# Designing a minibinder against a DUF2314 domain-containing protein

Target, a DUF2314 domain-containing protein from Candidatus Magasanikbacteria (possibly a single domain of it): MSIPSFQNDHFELNDGEAIHQESPTTFYMPPIEARKNLKAGDLVKLIFRMKEKSSDEISVERMWVIVDRKEGEEYVGKLDNDPVGDVYLKAGDEVRFEPRHVIQIDKK

Starting binder, 80 residues: QALRKARRKGDKDIIGVVSPRLLKRILKIINKLDKNSEAYKEAKKVIEKALKEGKPATFHIIIDMEEGELEFERLEKPVQ

Computed backbone of the complex, before any changes:
């Protein structure tokens, strides 16, 4: 299992660090140390780019993921929102991500 | 923010270029919220205008399904 990609998964995650570099005063990120130190049960918001089932359209939604565990430099979690778009991804689906994808943290 | 609410399943946070098809799905969702709120009235007006134009447009839309709260903004540039 790897970081999601359109080729393999019908969705991908936007790189929040890259967006922040491009728009540093309008797109904020949690500190890198917070993003590297997530624990099981923490909630993170990621940017999902999802291919719709019946068209060539892409739905972009910011959704919450509950962290399950860290594996090396990557996290594995479960999607905690249902998408609004007509897409394959659904709540409960497994999502692998890295600190660079995390745009918001809600620690418990 | 100090007003961060408890994490809730079903929250919707849509940002970027939104097609007429997705915008219609969003309209159906917000029609289930408080139709007397100023946020709903403004969002409906903007959404219906965008649907008449028939082209994708850029939005940031946040819906708290449990509290029935809506934040809605049409943008001139894509935001990710």
């Amino acid at each position: 299992m790897s970081i999601p990609s359109f080729q393999n998964d019908h969705f991908e995650l936007n790189d929040g660090e890259a967006i922040h570099q491009e728009s540093p005063t309008t797109f904020y990120m949690p500190p890198i140390e917070a993003r590297k130190n997530l624990k099981a049960g923490d909630l993170v918001k990621l940017i999902f780019r999802m291919k719709e089932k019946s068209s060539d359209e892409i739905s972009v939604e910011r959704m919450w993921v509950i962290v399950d565990r860290k594996e090396g430099e990557e996290y594995v979690g479960k999607l905690d929102n249902d998408p609004v778009g007509d897409v394959y991804l659904k709540a409960g689906d497994e999502v692998r991500f890295e600190p660079r994808h995390v745009i918001q943290i809600d620690k418990k | 923010q100090a007003l961060r609410k408890a994490r809730r399943k079903g929250d919707k946070d849509i940002i970027g270029v939104v097609s007429p098809r997705l915008l219609k799905r969003i309209l159906k969702i917000i029609n289930k919220l408080d139709k007397n709120s100023e946020a709903y009235k403004e969002a409906k007006k903007v959404i219906e205008k965008a649907l008449k134009e028939g082209k994708p447009a850029t939005f940031h839309i946040i819906i708290d399904m449990e509290e029935g709260e809506l934040e809605f903004e049409r943008l001139e540039k894509p935001v990710q």

The site combines strands carrying the target's Lys45, Glu61, Arg62 and Trp64 with acidic loops around Glu52 and Val84. The binder approaches with its first strand, first helix and both ends. All structures and binding outcomes here come from computation, not measurement.

Every change is made in the binder, and each design is compared with the baseline, the best design so far.

## 1. p.Asp13Phe

Note on p.Asp13Phe: predicted binding goes down. Asp13, on the binder's first strand, forms a salt bridge with the target's Lys45 and pairs its backbone with that of Arg62. Phenylalanine cannot supply that negative charge, a likely cause, though the variant has no reliable placement on the target. The baseline stands.

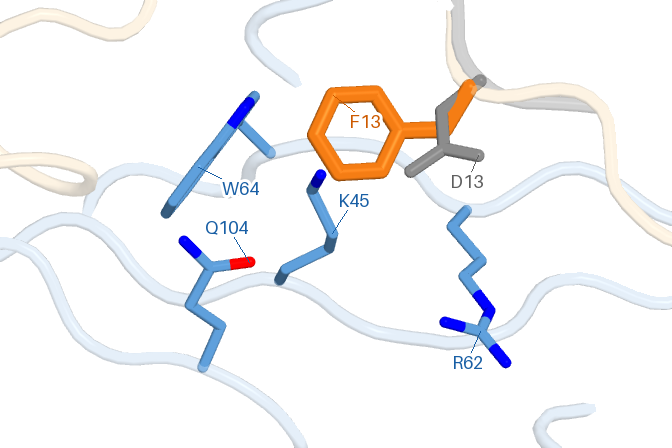
The p.Asp13Phe variant overlaid on the baseline pose near Lys45 and Arg62, with the old side chain gray, the new one orange and target residues blue. Each close-up shows one of several predicted models, with close polar atoms joined by dashes; the discussion ignores those that don't recur across predictions.

## 2. p.Arg8Lys and p.Arg25His

My guess from the model is that p.Arg8Lys with p.Arg25His weakens binding. In the baseline, loop residue Arg8 only grazes the target's Asn81, while Arg25, on the first helix, lies against Val84 and Asp86 and hydrogen-bonds to the Val84 backbone. Shorter, mostly neutral histidine may fill that role poorly, but the pose is uncertain and neither change is isolated. Both are dropped.

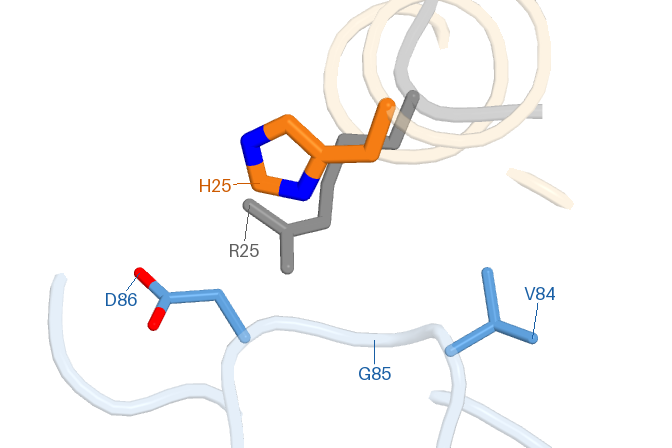
The p.Arg25His change with target Val84, Gly85 and Asp86.

## 3. p.Arg4Glu and p.Arg7Ala

Introducing p.Arg4Glu and p.Arg7Ala decreases predicted affinity. In the binder's opening loop, Arg4 brushes the target's Gln104 and Asp106, and Arg7 rests on Trp64. Glutamate might repel Asp106, and alanine offers tryptophan little surface, but no dependable pose emerges to check either idea. Neither change is kept.

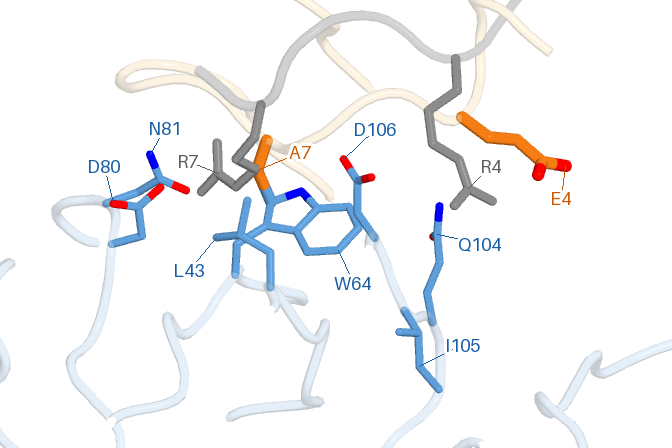
The p.Arg7Ala and p.Arg4Glu changes with target Trp64, Gln104 and Asp106.

## 4. p.Lys12Val, p.Ile15Pro and p.His60Arg

With p.Lys12Val, p.Ile15Pro and p.His60Arg, the binder's predicted hold tightens. On the first strand, Val12 stays against the target's Val84 but gives up lysine's hydrogen bond to the Asp82 backbone. Pro15 lies against Arg62, as isoleucine did. On the second strand, Arg60 replaces a histidine with no lasting contact and brings positive charge near the target's positive Lys45 and Arg62. The binder's Arg7 also leaves Trp64.

These contacts do not explain the gain. Valine and proline may stiffen the strand, but no single change can be credited. All three enter the baseline.

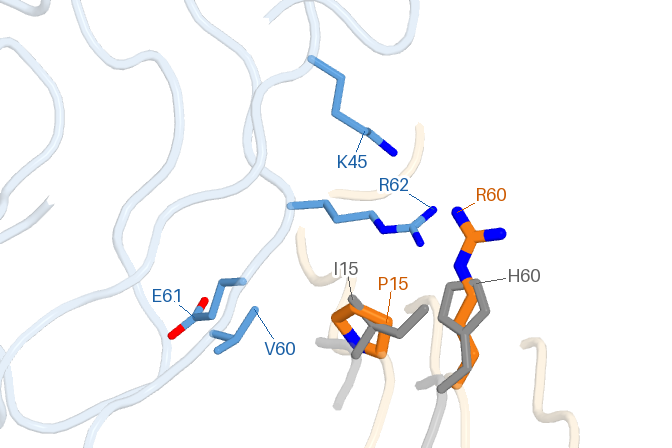
The p.Ile15Pro and p.His60Arg changes with target Lys45, Val60, Glu61 and Arg62.

## 5. p.Asp13Lys

What p.Asp13Lys does to predicted binding is weaken it sharply. The salt bridge partner of the target's Lys45 becomes positive, and the binder can no longer be placed with confidence. Together with the phenylalanine result, this suggests that the pocket beside Lys45 and Arg62 needs an acid. Asp13 stays.

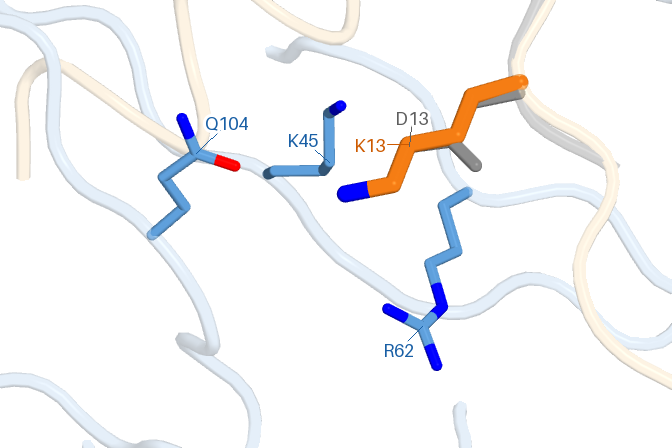
The p.Asp13Lys variant overlaid on the baseline pose near target Lys45, Arg62 and Gln104.

## 6. p.Arg21Asn and p.Gln80Ser

Note on p.Arg21Asn with p.Gln80Ser: predicted binding goes up. On the first helix, Asn21 trades arginine's salt bridge with the target's Glu52 for a hydrogen bond, and lets go of Ser54 and Ser55. At the C-terminus, Ser80 keeps the hydrogen bond to Asn14 and touches Ile47, in place of glutamine's contacts with Ile19 and Arg62.

The binder's Ser19 now reaches Glu52 and Glu57, and its Leu22 meets Ser59, so shorter side chains may let the helix settle closer. The pair is carried forward.

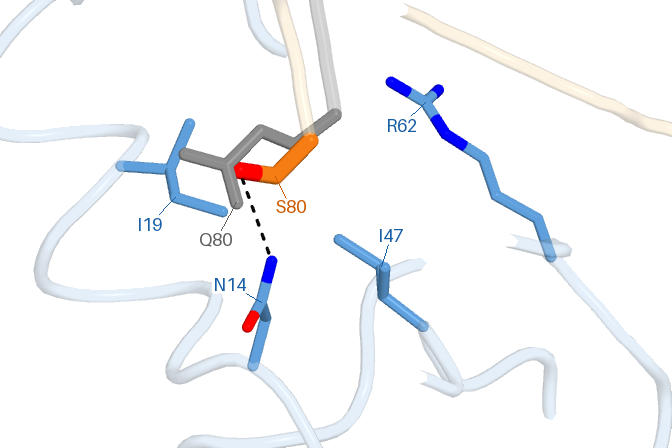
The p.Gln80Ser change with target Asn14, Ile19, Ile47 and Arg62.

## 7. p.Asn21Arg and p.Ser80Phe

My reading of the prediction is that p.Asn21Arg with p.Ser80Phe weakens binding. Arg21 forms salt bridges with the target's Glu52 and Asp86, yet the binder's Leu22 loses Ser59. Phe80 leans on Ile19 but cannot hydrogen-bond to Asn14 through its side chain. Added salt bridges evidently do not guarantee a better design, and the baseline holds.

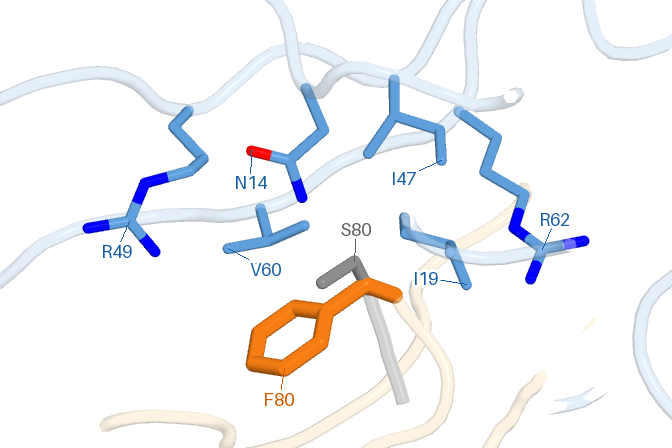
The p.Ser80Phe change with target Asn14, Ile19, Ile47 and Arg62.

## 8. p.Pro15Ile, p.Asn21Gln and p.Arg25Glu

Introducing p.Pro15Ile, p.Asn21Gln and p.Arg25Glu greatly decreases computed affinity. Ile15 keeps the target's Arg62 but loses proline's contact with Val60, and Gln21 only skims Glu52. Arg25 lay along Val84, Gly85 and Asp86, with a salt bridge to the last, whereas Glu25 hardly reaches Val84. An acid facing this acidic loop is a plausible culprit, though not an isolated one. All three are discarded.

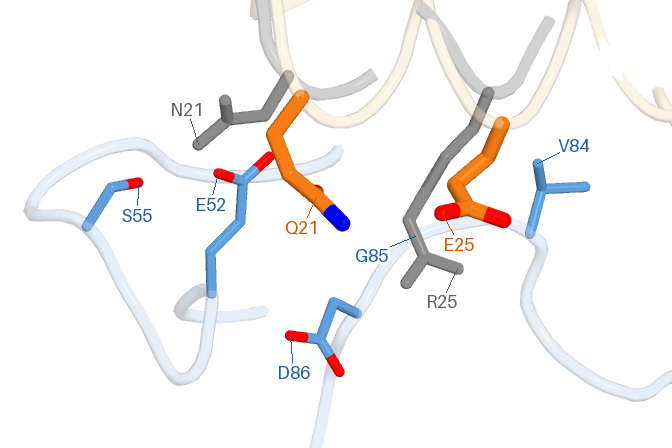
The p.Arg25Glu and p.Asn21Gln changes with target Glu52, Val84 and Asp86.

## 9. p.Asn21Lys

With p.Asn21Lys, the modelled hold loosens. Lysine hydrogen-bonds to the target's Ser54 instead of Glu52, and the binder's Leu22 again loses Ser59. Despite the nearby acids, a short polar side chain seems to fit here better than a long positive one. Asn21 remains.

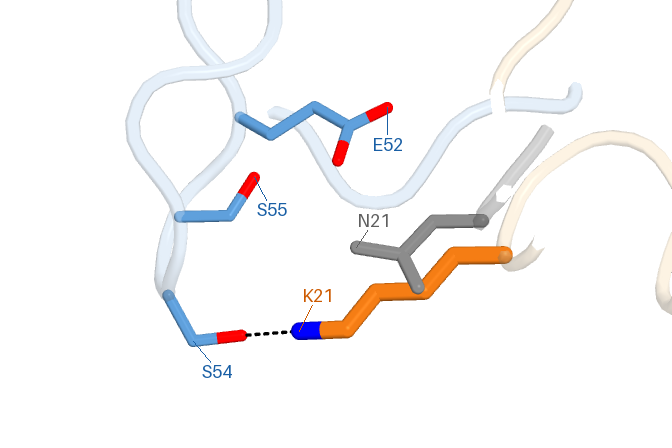
The p.Asn21Lys change with target Glu52, Ser54 and Ser55.

## 10. p.Arg8Tyr, p.Arg60Tyr and p.Ser80Val

What p.Arg8Tyr, p.Arg60Tyr and p.Ser80Val do to predicted binding is weaken it greatly. In this baseline, Arg8 rests on the target's Trp64, hydrogen-bonds through its backbone to Asn81 and forms a salt bridge with Asp106. Tyr8 makes only a backbone hydrogen bond to Trp64. Tyr60 replaces a potential repulsion with a hydrogen bond to Arg62, while Val80 loses Asn14. The binder also moves on the target, further blurring the cause. None is kept.

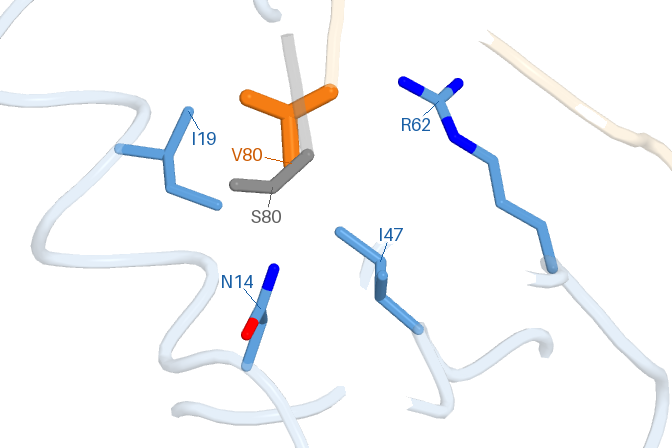
The p.Ser80Val change with target Asn14, Ile19, Ile47 and Arg62.

## 11. p.Arg25Asn and p.Ser80Ala

Note on p.Arg25Asn with p.Ser80Ala: predicted binding goes far down. Asn25 preserves the hydrogen bond to the target's Val84 backbone but loses the Asp86 salt bridge and the broad contact along that loop. Ala80, lacking serine's hydroxyl, gives up its bond to Asn14. Either loss could matter, and the baseline is unchanged.

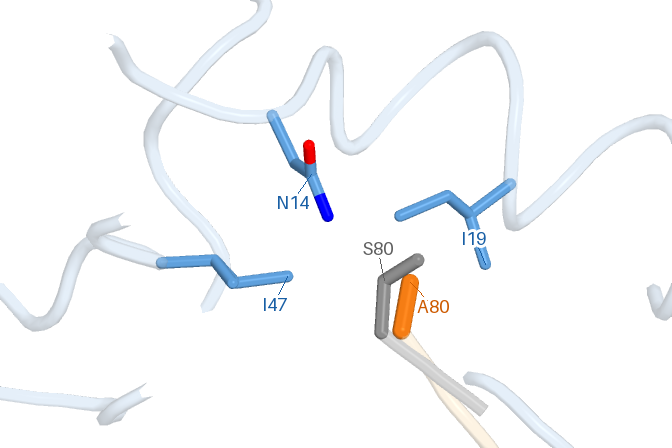
The p.Ser80Ala change with target Asn14, Ile19 and Ile47.

## 12. p.Arg4Val and p.Arg25Asn

My guess from the model is that p.Arg4Val with p.Arg25Asn weakens binding severely. Val4 loses only a faint contact with the target's Asp106. Asn25 holds Val84 but again misses Gly85 and Asp86, and the binder's Ser80 releases Asn14. Two large drops sharing Asn25 suggest that arginine's reach and charge matter. Both arginines stay.

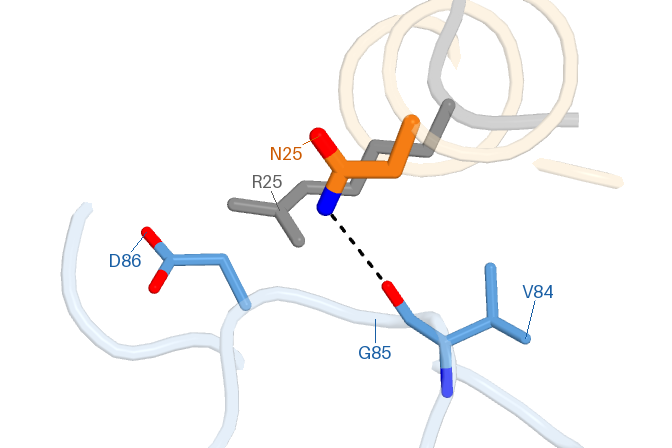
The p.Arg25Asn change with target Val84, Gly85 and Asp86.

## 13. p.Leu22Gln

Introducing p.Leu22Gln increases predicted affinity. Leucine, on the first helix, sat between the target's Ser59 and Val84. Glutamine gives up Ser59, keeps Val84 and adds a hydrogen bond to Glu61, so its amide probably suits this partly polar spot better.

The binder's neighboring residues rearrange. Ser19 and Asn21 release Glu52, Asn21 bonds to Glu57, and Arg25 forms a salt bridge with Glu52 while losing its bond to the Val84 backbone. This design becomes the baseline.

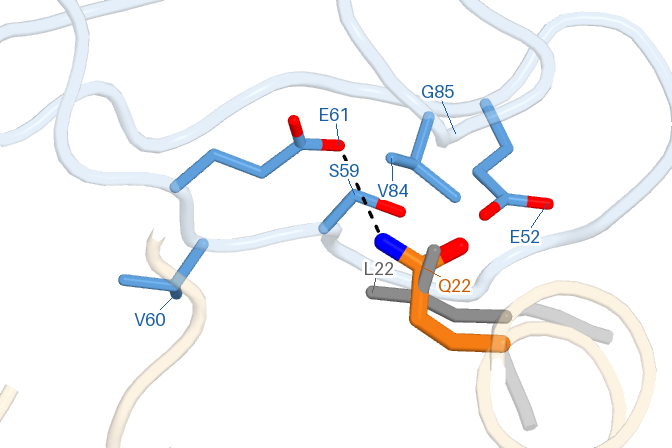
The p.Leu22Gln change with target Ser59, Glu61 and Val84.

## 14. p.Arg8Trp

With p.Arg8Trp, the predicted hold loosens dramatically. Tryptophan keeps arginine's contact with the target's Leu43 and engages Asp80, but loses Trp64, Asn81 and the Asp106 salt bridge. Farther away, the binder's Asn21, Arg25 and Ser80 also lose polar contacts. This lone change suggests that bulk cannot replace arginine's combination of a long aliphatic stem and a charged tip. Arg8 stays.

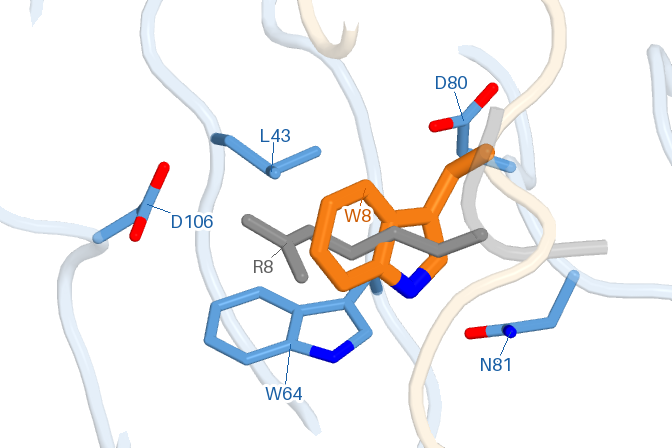
The p.Arg8Trp change with target Leu43, Trp64, Asp80 and Asp106.

## 15. p.Arg8Phe and p.Ser80Gln

What p.Arg8Phe and p.Ser80Gln do to computed binding is weaken it substantially. Phe8 finds no lasting partner. Gln80 keeps serine's bonds to the target's Asn14 and Arg62 and adds contact with Ile19, so position 8 is the likelier cause. The pair is set aside.

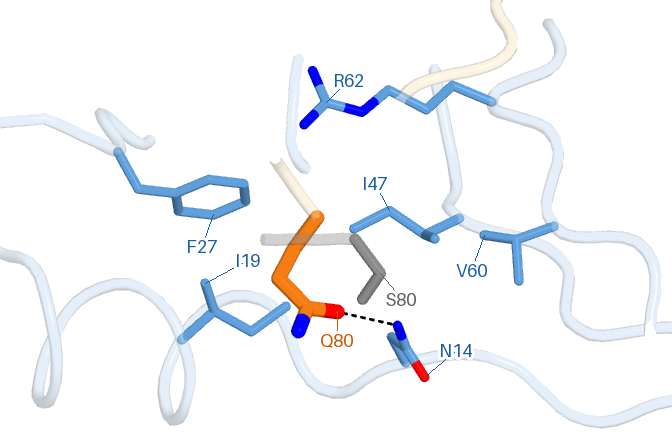
The p.Ser80Gln change with target Asn14, Ile19 and Arg62.

## 16. p.Lys77Tyr

Note on p.Lys77Tyr: predicted binding goes down. Neither side chain at this loop position consistently touches the target, and the binder's Ser80 even gains contact with Ile47. The contacts leave the drop unexplained, and Lys77 is retained.

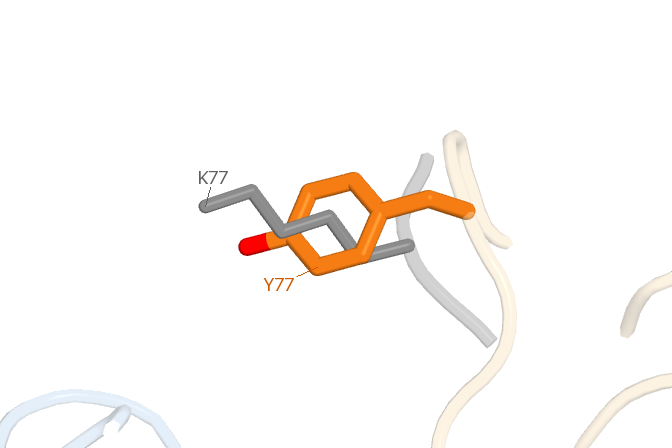
The p.Lys77Tyr change, with no target residue close enough to draw.

## 17. p.Arg8Trp, p.Asp64Leu and p.Glu76Asp

My reading of the prediction is that p.Arg8Trp, p.Asp64Leu and p.Glu76Asp together weaken binding greatly. Binder positions 64, on the second strand, and 76, in a loop, make no regular target contact before or after. Trp8 exchanges all of arginine's partners for the target's Asp82. The binder is displaced, its Asp11 losing Asn81 and its Ser80 losing Asn14 and Arg62. Trp8 alone already gave a large drop, making it the leading suspect. None is adopted.

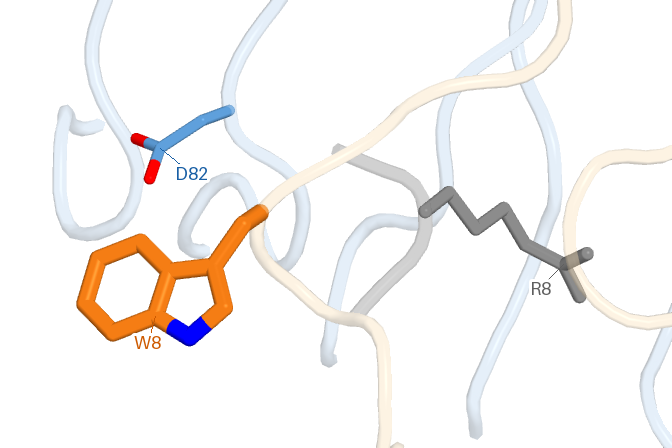
The p.Arg8Trp change near target Asp82, with the old binder overlaid on the new pose.

## The final binder

The best overall is design 13, carrying p.Lys12Val, p.Ile15Pro, p.Arg21Asn, p.Leu22Gln, p.His60Arg and p.Gln80Ser. It is predicted to bind far better than the starting binder, with a confidently modelled interface.

Final sequence: QALRKARRKGDVDIPGVVSPNQLKRILKIINKLDKNSEAYKEAKKVIEKALKEGKPATFRIIIDMEEGELEFERLEKPVS

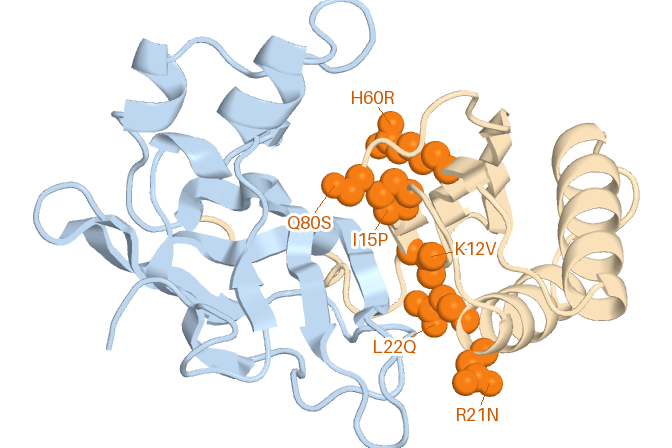
The whole final complex, with the target pale blue, the binder pale orange and side chains that differ from the start as orange spheres.

## What this target wants

The predictions favor charges matched to their surroundings: the binder's Asp13 beside the target's Lys45 and Arg62, Arg8 spanning Leu43, Trp64 and Asp106, and Arg25 lying along Val84 to Asp86 while reaching Glu52. Single changes support the first two, whereas Arg25 was only replaced in combinations.

On the helix, they favor neutral amides, with Asn21 near the target's Glu57 and Gln22 bonding to Glu61. The binder's nonpolar Val12, Ile14 and Ile29 surround the target's Val84, and Pro15 lies against Val60 and Arg62. At position 80, a small polar residue reaching Asn14 appears suitable, though its contribution, like those of Val12, Pro15 and Arg60, is not isolated.

The predictions disfavor removing the acid at binder position 13, aromatics at 8, lysine at 21, shorter or acidic residues at 25, and probably nonpolar side chains at 80.